Minibinder design against an Actinomycetes HEPN domain-containing protein

The binder covers a surface of this HEPN domain-containing protein made of a proline-rich turn, the helices beside it, and loops near both ends of the chain. All effects on binding described here, like the structures themselves, are computed rather than measured.

Target sequence: MTAPLRWTTGRDAVDGLLARRHLDRVPANREHAEMLLDQARRHAASARILRDSDLELAFSAAYDAARKALTAVFAIQGLRPTSAGGHIAVYQGALAQFDPPLGATIKPFDWMRRTRNDAEYPQADSPALEADDVDEAVEAASGIIEMSATLLDTLPPYGK

Starting binder, 64 residues: MKKAVKEQMKKIKKEFKKLYKKFMDALEKQPDGGVISEKLQEALDDLLIFLPQVKIFVKLNFFK

Here is the predicted structure of the unmutated complex.
């Protein structure tokens, strides 16, 4: 194929995030995307190591792995999350573009985000994180990493 | 099968039916003469981008 493909799925939602500056347009950058994905893999490995000694830190590492894997997808598309958008913009941008068919893989990110927020600001009677929570987060992060690694090879830049 | 996977399969069916209809409508209107219309090219591009993502869905949910 000689004509470049373009990706426009979820355009209204992604353009809204761009207009509010919750995402920025940047030059698409494969080297940066691969660096983020490598960091994501290291965070997932750290979560597995910490699982038996510090459940809260292990959960946070799994969450950071998932977040950086999604951010790598944005980097190959020429998009960058901003501090104004927070971590919810990462979820919103990914879900709008890839659900379907990847919504089942992406949606656990929102649960991880909310759970990490609760762990950072615990109340005295909050349930503690359990090993099963960390195992579920690591599984979800691993799925998001695999998804993101494949999308880096198949996804064209974001259109417009 | 997980509830989330079943829900995603329903969404995939709906999206594929939409893309298929778009493609068949464009193909039916394609003039003879060998020049691909903009509508047919757009419909092909939509399929070419969607189907690799369906392949990812299948790999992650049925082969891991």
């Amino acid at each position: 194929m000689t004509a470049p493909l373009r990706w426009t799925t979820g355009r209204d939602a992604v353009d809204g995030l761009l207009a509010r500056r919750h995402l920025d347009r940047v030059p698409a950058n494969r080297e940066h995307a691969e660096m983020l994905l490598d960091q994501a893999r290291r965070h997932a490995a750290s979560a597995r190591i910490l699982r038996d000694s510090d459940l809260e830190l292990a959960f946070s590492a799994a969450y950071d792995a998932a977040r950086k894997a999604l951010t790598a997808v944005f980097a190959i598309q020429g998009l960058r999350p901003t501090s104004a958008g927070g971590h919810i913009a990462v979820y919103q941008g990914a879900l709008a573009q890839f659900d379907p068919p990847l919504g089942a893989t992406i949606k656990p990110f929102d649960w991880m985000r909310r759970t990490r927020n609760d762990a950072e600001y615990p109340q005295a009677d909050s349930p503690a994180l359990e090993a099963d929570d960390v195992d579920e987060a690591v599984e979800a992060a691993s799925g998001i990493i695999e998804m993101s690694a494949t999308l880096l090879d198949t996804l064209p830049p974001y259109g417009k | 099968m997980k509830k989330a996977v079943k829900e995603q399969m329903k969404k995939i069916k709906k999206e594929f039916k939409k893309l298929y209809k778009k493609f068949m409508d464009a193909l039916e209107k394609q003039p003879d003469g060998g020049v691909i219309s903009e509508k047919l090219q757009e419909a092909l591009d939509d399929l070419l981008i969607f189907l690799p993502q369906v392949k990812i869905f299948v790999k992650l949910n049925f082969f891991k």

Target residues are labelled as such; all others belong to the binder.

The p.Glu38Asp + p.Glu42Asp + p.Asp46Asn variant is predicted to bind more strongly than the starting design. These helix 2 positions previously made little or no contact. Now both aspartates form salt bridges with target Arg6, and Asn46 hydrogen-bonds to target Thr8. Anchoring the target's N-terminal loop probably helps, and all three substitutions carry forward as the current lead.

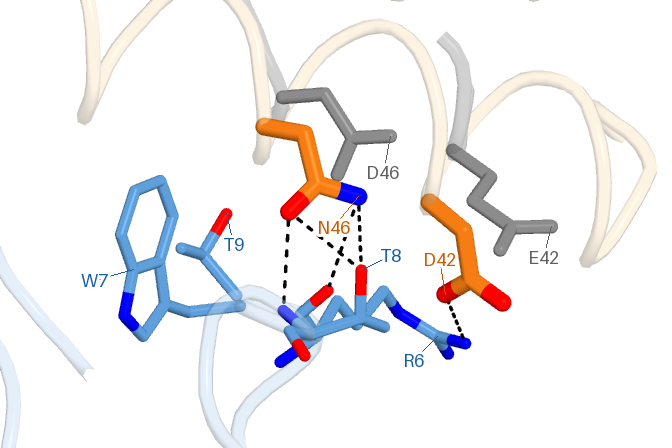
p.Asp46Asn and p.Glu42Asp near target Arg6 and Thr8, with old side chains gray, new ones orange and target residues blue. In every panel, a dashed line is a polar contact in that particular model; a bond that most other predictions lack is treated as absent in the text.

With p.Ile12Gln + p.Asp42Tyr + p.Ile49Val in place, predicted binding falls sharply. No reliable pose emerges to explain why. In the current lead, Ile12 of helix 1 rests on target Pro101, Asp42 pairs with target Arg6, and Ile49 of helix 2 meets target Trp7 and Pro156.

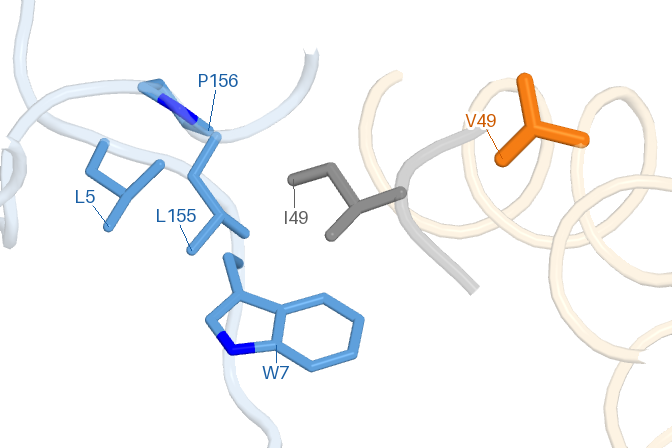
p.Ile49Val, overlaid on the earlier pose, near target Trp7 and Pro156.

Carrying p.Lys11Leu + p.Ile56Val + p.Leu60Glu, the binder forms a much weaker modelled interaction than the current lead. Leu11 cannot keep the salt bridge to target Asp99, Val56 no longer reaches target Leu151, and Glu60 trades target Thr105, Glu146 and Met147 for target Gly143. Losing a charge pair while placing an acid near target Glu146 may account for the drop.

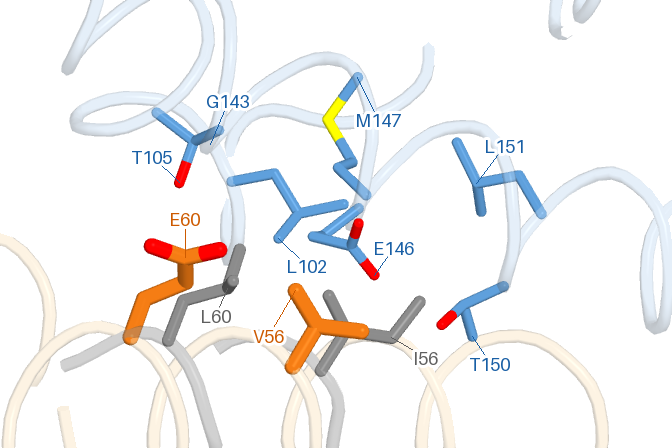
p.Ile56Val and p.Leu60Glu near target Gly143, Glu146, Met147 and Leu151.

Predicted affinity following p.Ile49Tyr + p.Phe50Leu + p.Ile56Ser turns out far lower. The binder cannot be placed with confidence, so the cause is uncertain. This step alters three hydrophobic contacts on helix 2 at once, including the Phe50 ring against target Pro100 and Pro101.

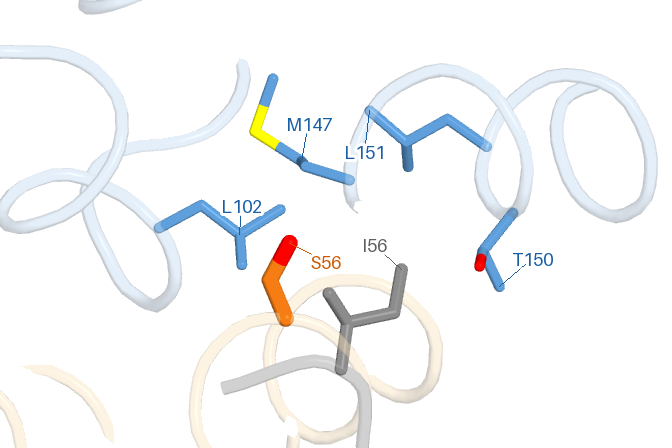
p.Ile56Ser, overlaid on the earlier pose, near target Leu102, Met147 and Leu151.

The modelled interface for p.Asp45Gly + p.Leu48Lys + p.Gln53Leu is likely better than that of the current lead. Leu53 sits against target Trp7, Pro101 and Leu102, a nonpolar patch that plausibly suits leucine better than an amide. Lys48 reaches target Leu5. Gly45 only grazes target Arg6, but Gln41 and the Asn46 backbone gain hydrogen bonds to that residue. All three substitutions are kept.

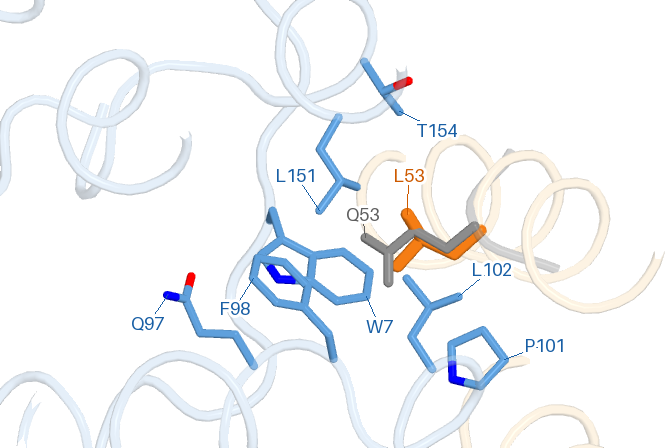
p.Gln53Leu near target Trp7, Pro101 and Leu102.

The p.Ile49Thr + p.Leu60Phe variant is predicted to be a far weaker binder than the current lead. Smaller, more polar Thr49 keeps target Trp7 but loses target Leu5 and Pro156, while Phe60 shifts from target Thr105 to target Gly143. Reduced hydrophobic cover may contribute, as may the lost hydrogen bond between Gln41 and target Arg6.

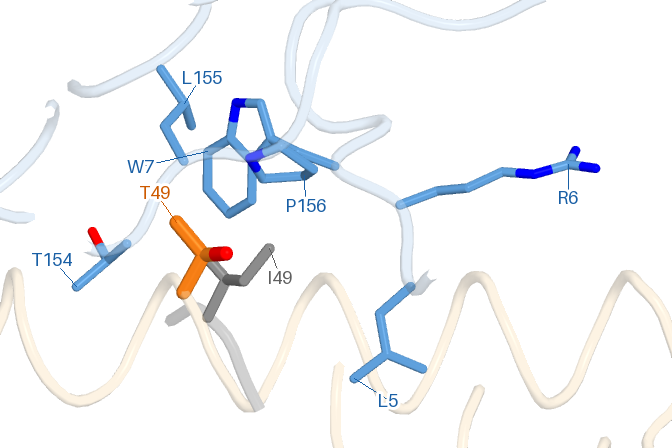
p.Ile49Thr near target Leu5, Trp7 and Pro156.

With p.Pro52Lys + p.Lys64Arg in place, computed binding rises, and both substitutions join the current lead. Their partners are unchanged: residue 52 lies against target Thr154, and terminal residue 64 forms a salt bridge with target Glu146. The contacts explain little, although removing a proline may steady helix 2.

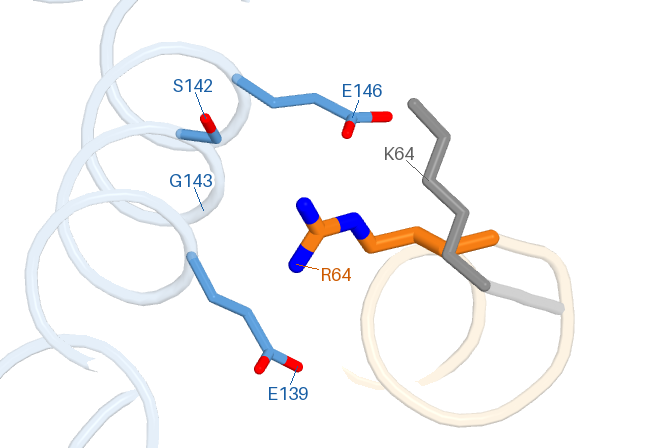
p.Lys64Arg near target Glu139 and Glu146.

Carrying p.Gln41Ile + p.Leu53Ile, the binder is expected to hold the target more weakly than the current lead does. Ile53 adds contacts with target Phe98 and Leu151, but Ile41 lacks the amide that bonded to target Arg6, and Asp38 loses its salt bridge there. The polar losses may outweigh the extra packing.

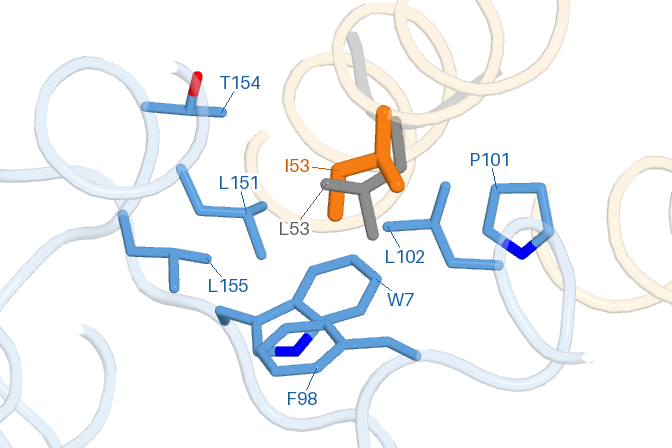
p.Leu53Ile near target Trp7, Phe98 and Leu151.

Computed affinity following p.Gln8Ile + p.Asn46Leu turns out much lower. There is no dependable pose to inspect. In the current lead, Gln8 hydrogen-bonds to target Asp99 and Gly103, and Asn46 to target Thr8. Aliphatic side chains cannot form such bonds, which is a plausible cause.

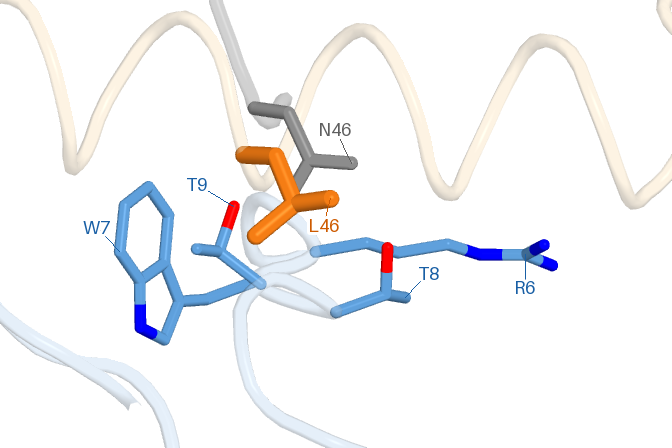
p.Asn46Leu, overlaid on the earlier pose, near target Arg6 and Thr8.

The predicted interface for p.Gln41Ser + p.Asp42Asn + p.Ile56Ala is about as good as that of the current lead, which stays. Both salt bridges to target Arg6 disappear, as does the hydrogen bond from residue 41, and Ala56 merely brushes target Leu102 and Thr150. Asp38 instead bonds to the backbone of target Ala3, but the contacts do not fully explain this tolerance.

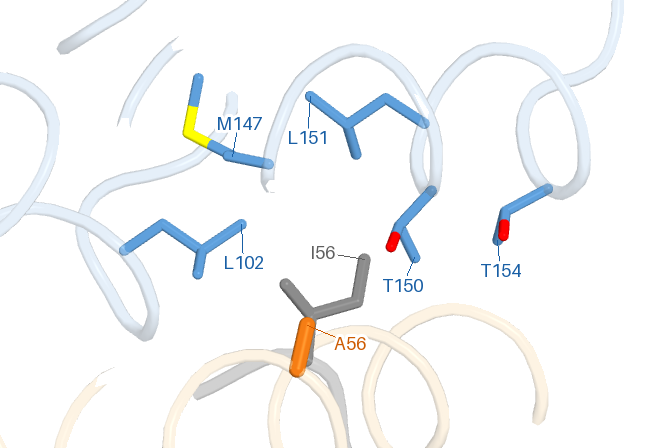
p.Ile56Ala near target Leu102, Met147 and Thr150.

The p.Ile12Phe + p.Ile49Met + p.Arg64Lys variant is modelled as a far weaker binder than the current lead. Phe12 loses the contact with target Pro101, and Met49 exchanges target Pro156 for target Thr154 and Leu155. Lys64 keeps the salt bridge to target Glu146, so a poorer fit at the two former isoleucines seems the likelier cause.

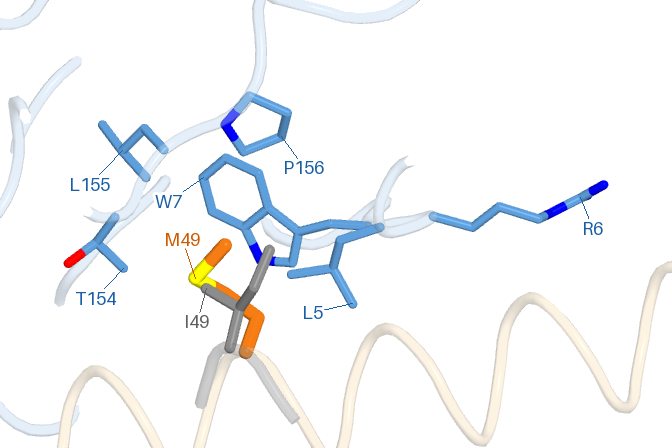
p.Ile49Met near target Thr154, Leu155 and Pro156.

With p.Gln8Glu + p.Asp38Tyr + p.Ile49Val in place, predicted binding falls. Glu8 still bonds to the target backbone but puts a negative charge beside target Asp99, formerly a hydrogen-bond partner. Tyr38 gives up the salt bridge to target Arg6, and Val49 falls short of target Pro156. Any of these could contribute.

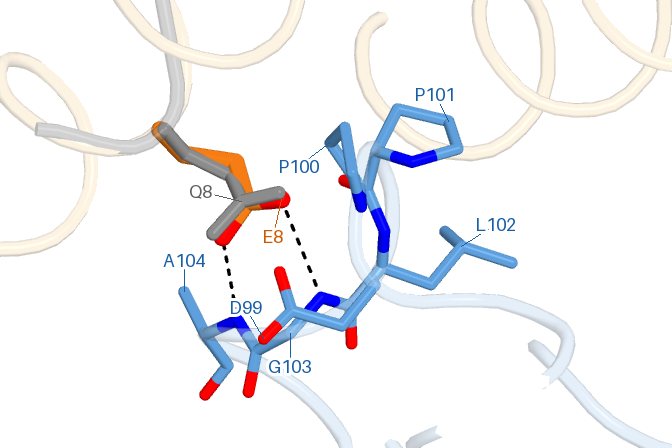
p.Gln8Glu near target Asp99, Leu102 and Gly103.

Carrying p.Glu15Tyr + p.Asp42Glu, the binder forms a computed interaction that roughly matches that of the current lead. Tyr15 stays on target Pro100 and adds a hydrogen bond to target Thr9, while Glu42 keeps target Thr8 but no longer pairs with target Arg6. The effects may cancel or both be small, and neither substitution is kept.

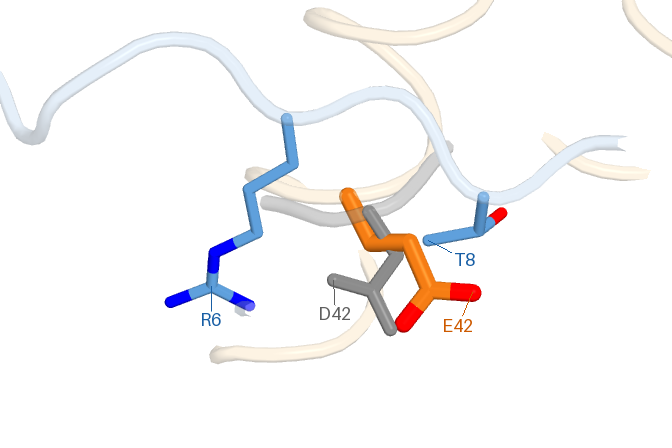
p.Asp42Glu near target Arg6 and Thr8.

Expected affinity following p.Gln8Tyr + p.Lys11Val + p.Ile49Met turns out far lower. Tyr8 preserves the hydrogen bonds to target Asp99 and Gly103, but Val11 loses the salt bridge to the former. Met49 again leaves target Pro156, and Asn46 loses its backbone bond to target Arg6. The drop may reflect these combined losses.

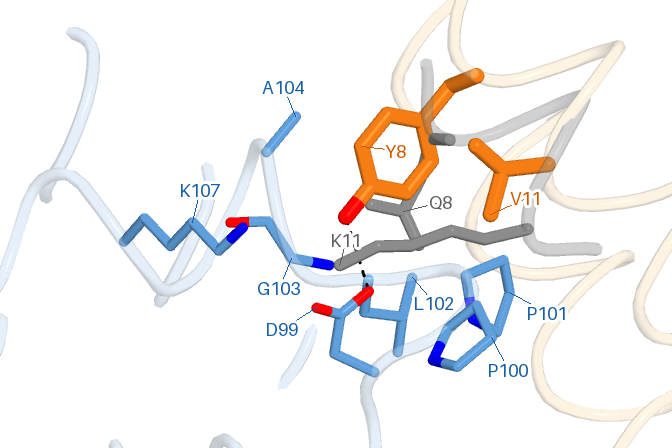
p.Gln8Tyr and p.Lys11Val near target Asp99, Pro100 and Gly103.

The modelled interface for p.Asp42Tyr + p.Phe50Glu + p.Arg64His is likely much worse than that of the current lead. No trustworthy pose results. Possible causes include removing charged partners of target Arg6 and Glu146, and swapping the ring that covers target Pro100 and Pro101 for a carboxylate.

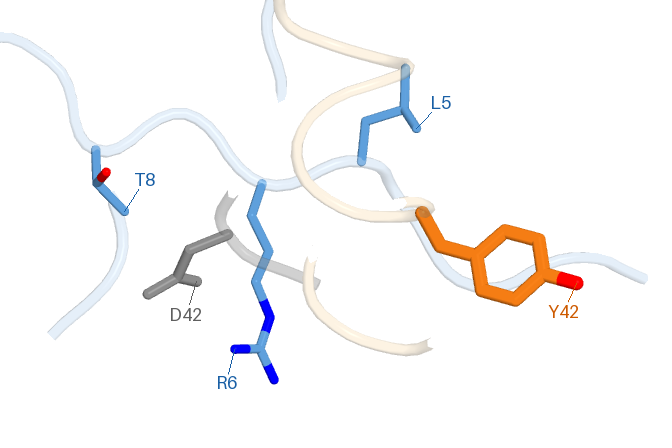
p.Asp42Tyr, overlaid on the earlier pose, near target Leu5, Arg6 and Thr8.

The p.Asp42Pro + p.Phe50Asp variant is predicted to bind far more weakly than the current lead. Its placement is also uncertain. Proline may distort helix 2, and aspartate is probably a poor partner for the target's nonpolar proline rings.

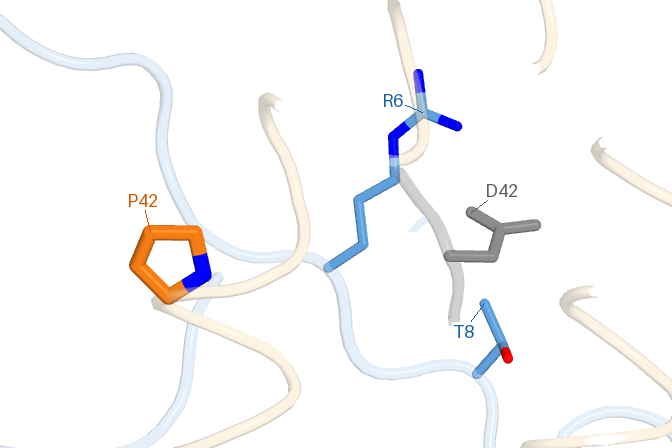
p.Asp42Pro, overlaid on the earlier pose, near target Arg6 and Thr8.

The best design overall carries p.Glu38Asp + p.Glu42Asp + p.Asp45Gly + p.Asp46Asn + p.Leu48Lys + p.Pro52Lys + p.Gln53Leu + p.Lys64Arg. It is predicted to bind far better than the start, with a confidently modelled interface.

Final binder: MKKAVKEQMKKIKKEFKKLYKKFMDALEKQPDGGVISDKLQDALGNLKIFLKLVKIFVKLNFFR

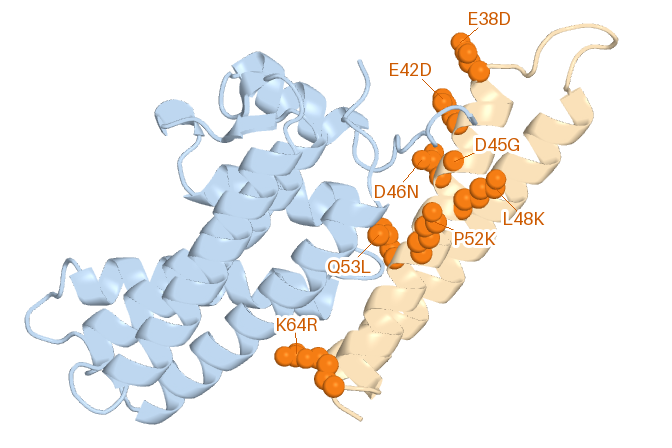
The final complex, with the target pale blue, the binder pale orange and side chains that differ from the start as orange spheres.

The predictions favor a hydrophobic center with polar anchors around it, although no step isolates a single substitution. In the center, they favor Ile49 against target Leu5, Trp7 and Pro156, nonpolar Ile12, Phe50 and Leu53 around target Pro101, and Leu60 against target Thr105 and Met147. At the edges, they favor Gln8 and Lys11 at target Asp99, Asn46 at target Thr8, acidic or hydrogen-bonding side chains near target Arg6, and basic residues 59 and 64 at target Glu146.

Alanine at 56 and asparagine or glutamate at 42 appear tolerated in the combinations tried. Predicted binding falls in every variant that replaces Gln8, Lys11, Ile12, Ile49, Phe50 or Leu60. In particular, the predictions argue against acids at 8, 50 and 60, and against tyrosine or proline at 42.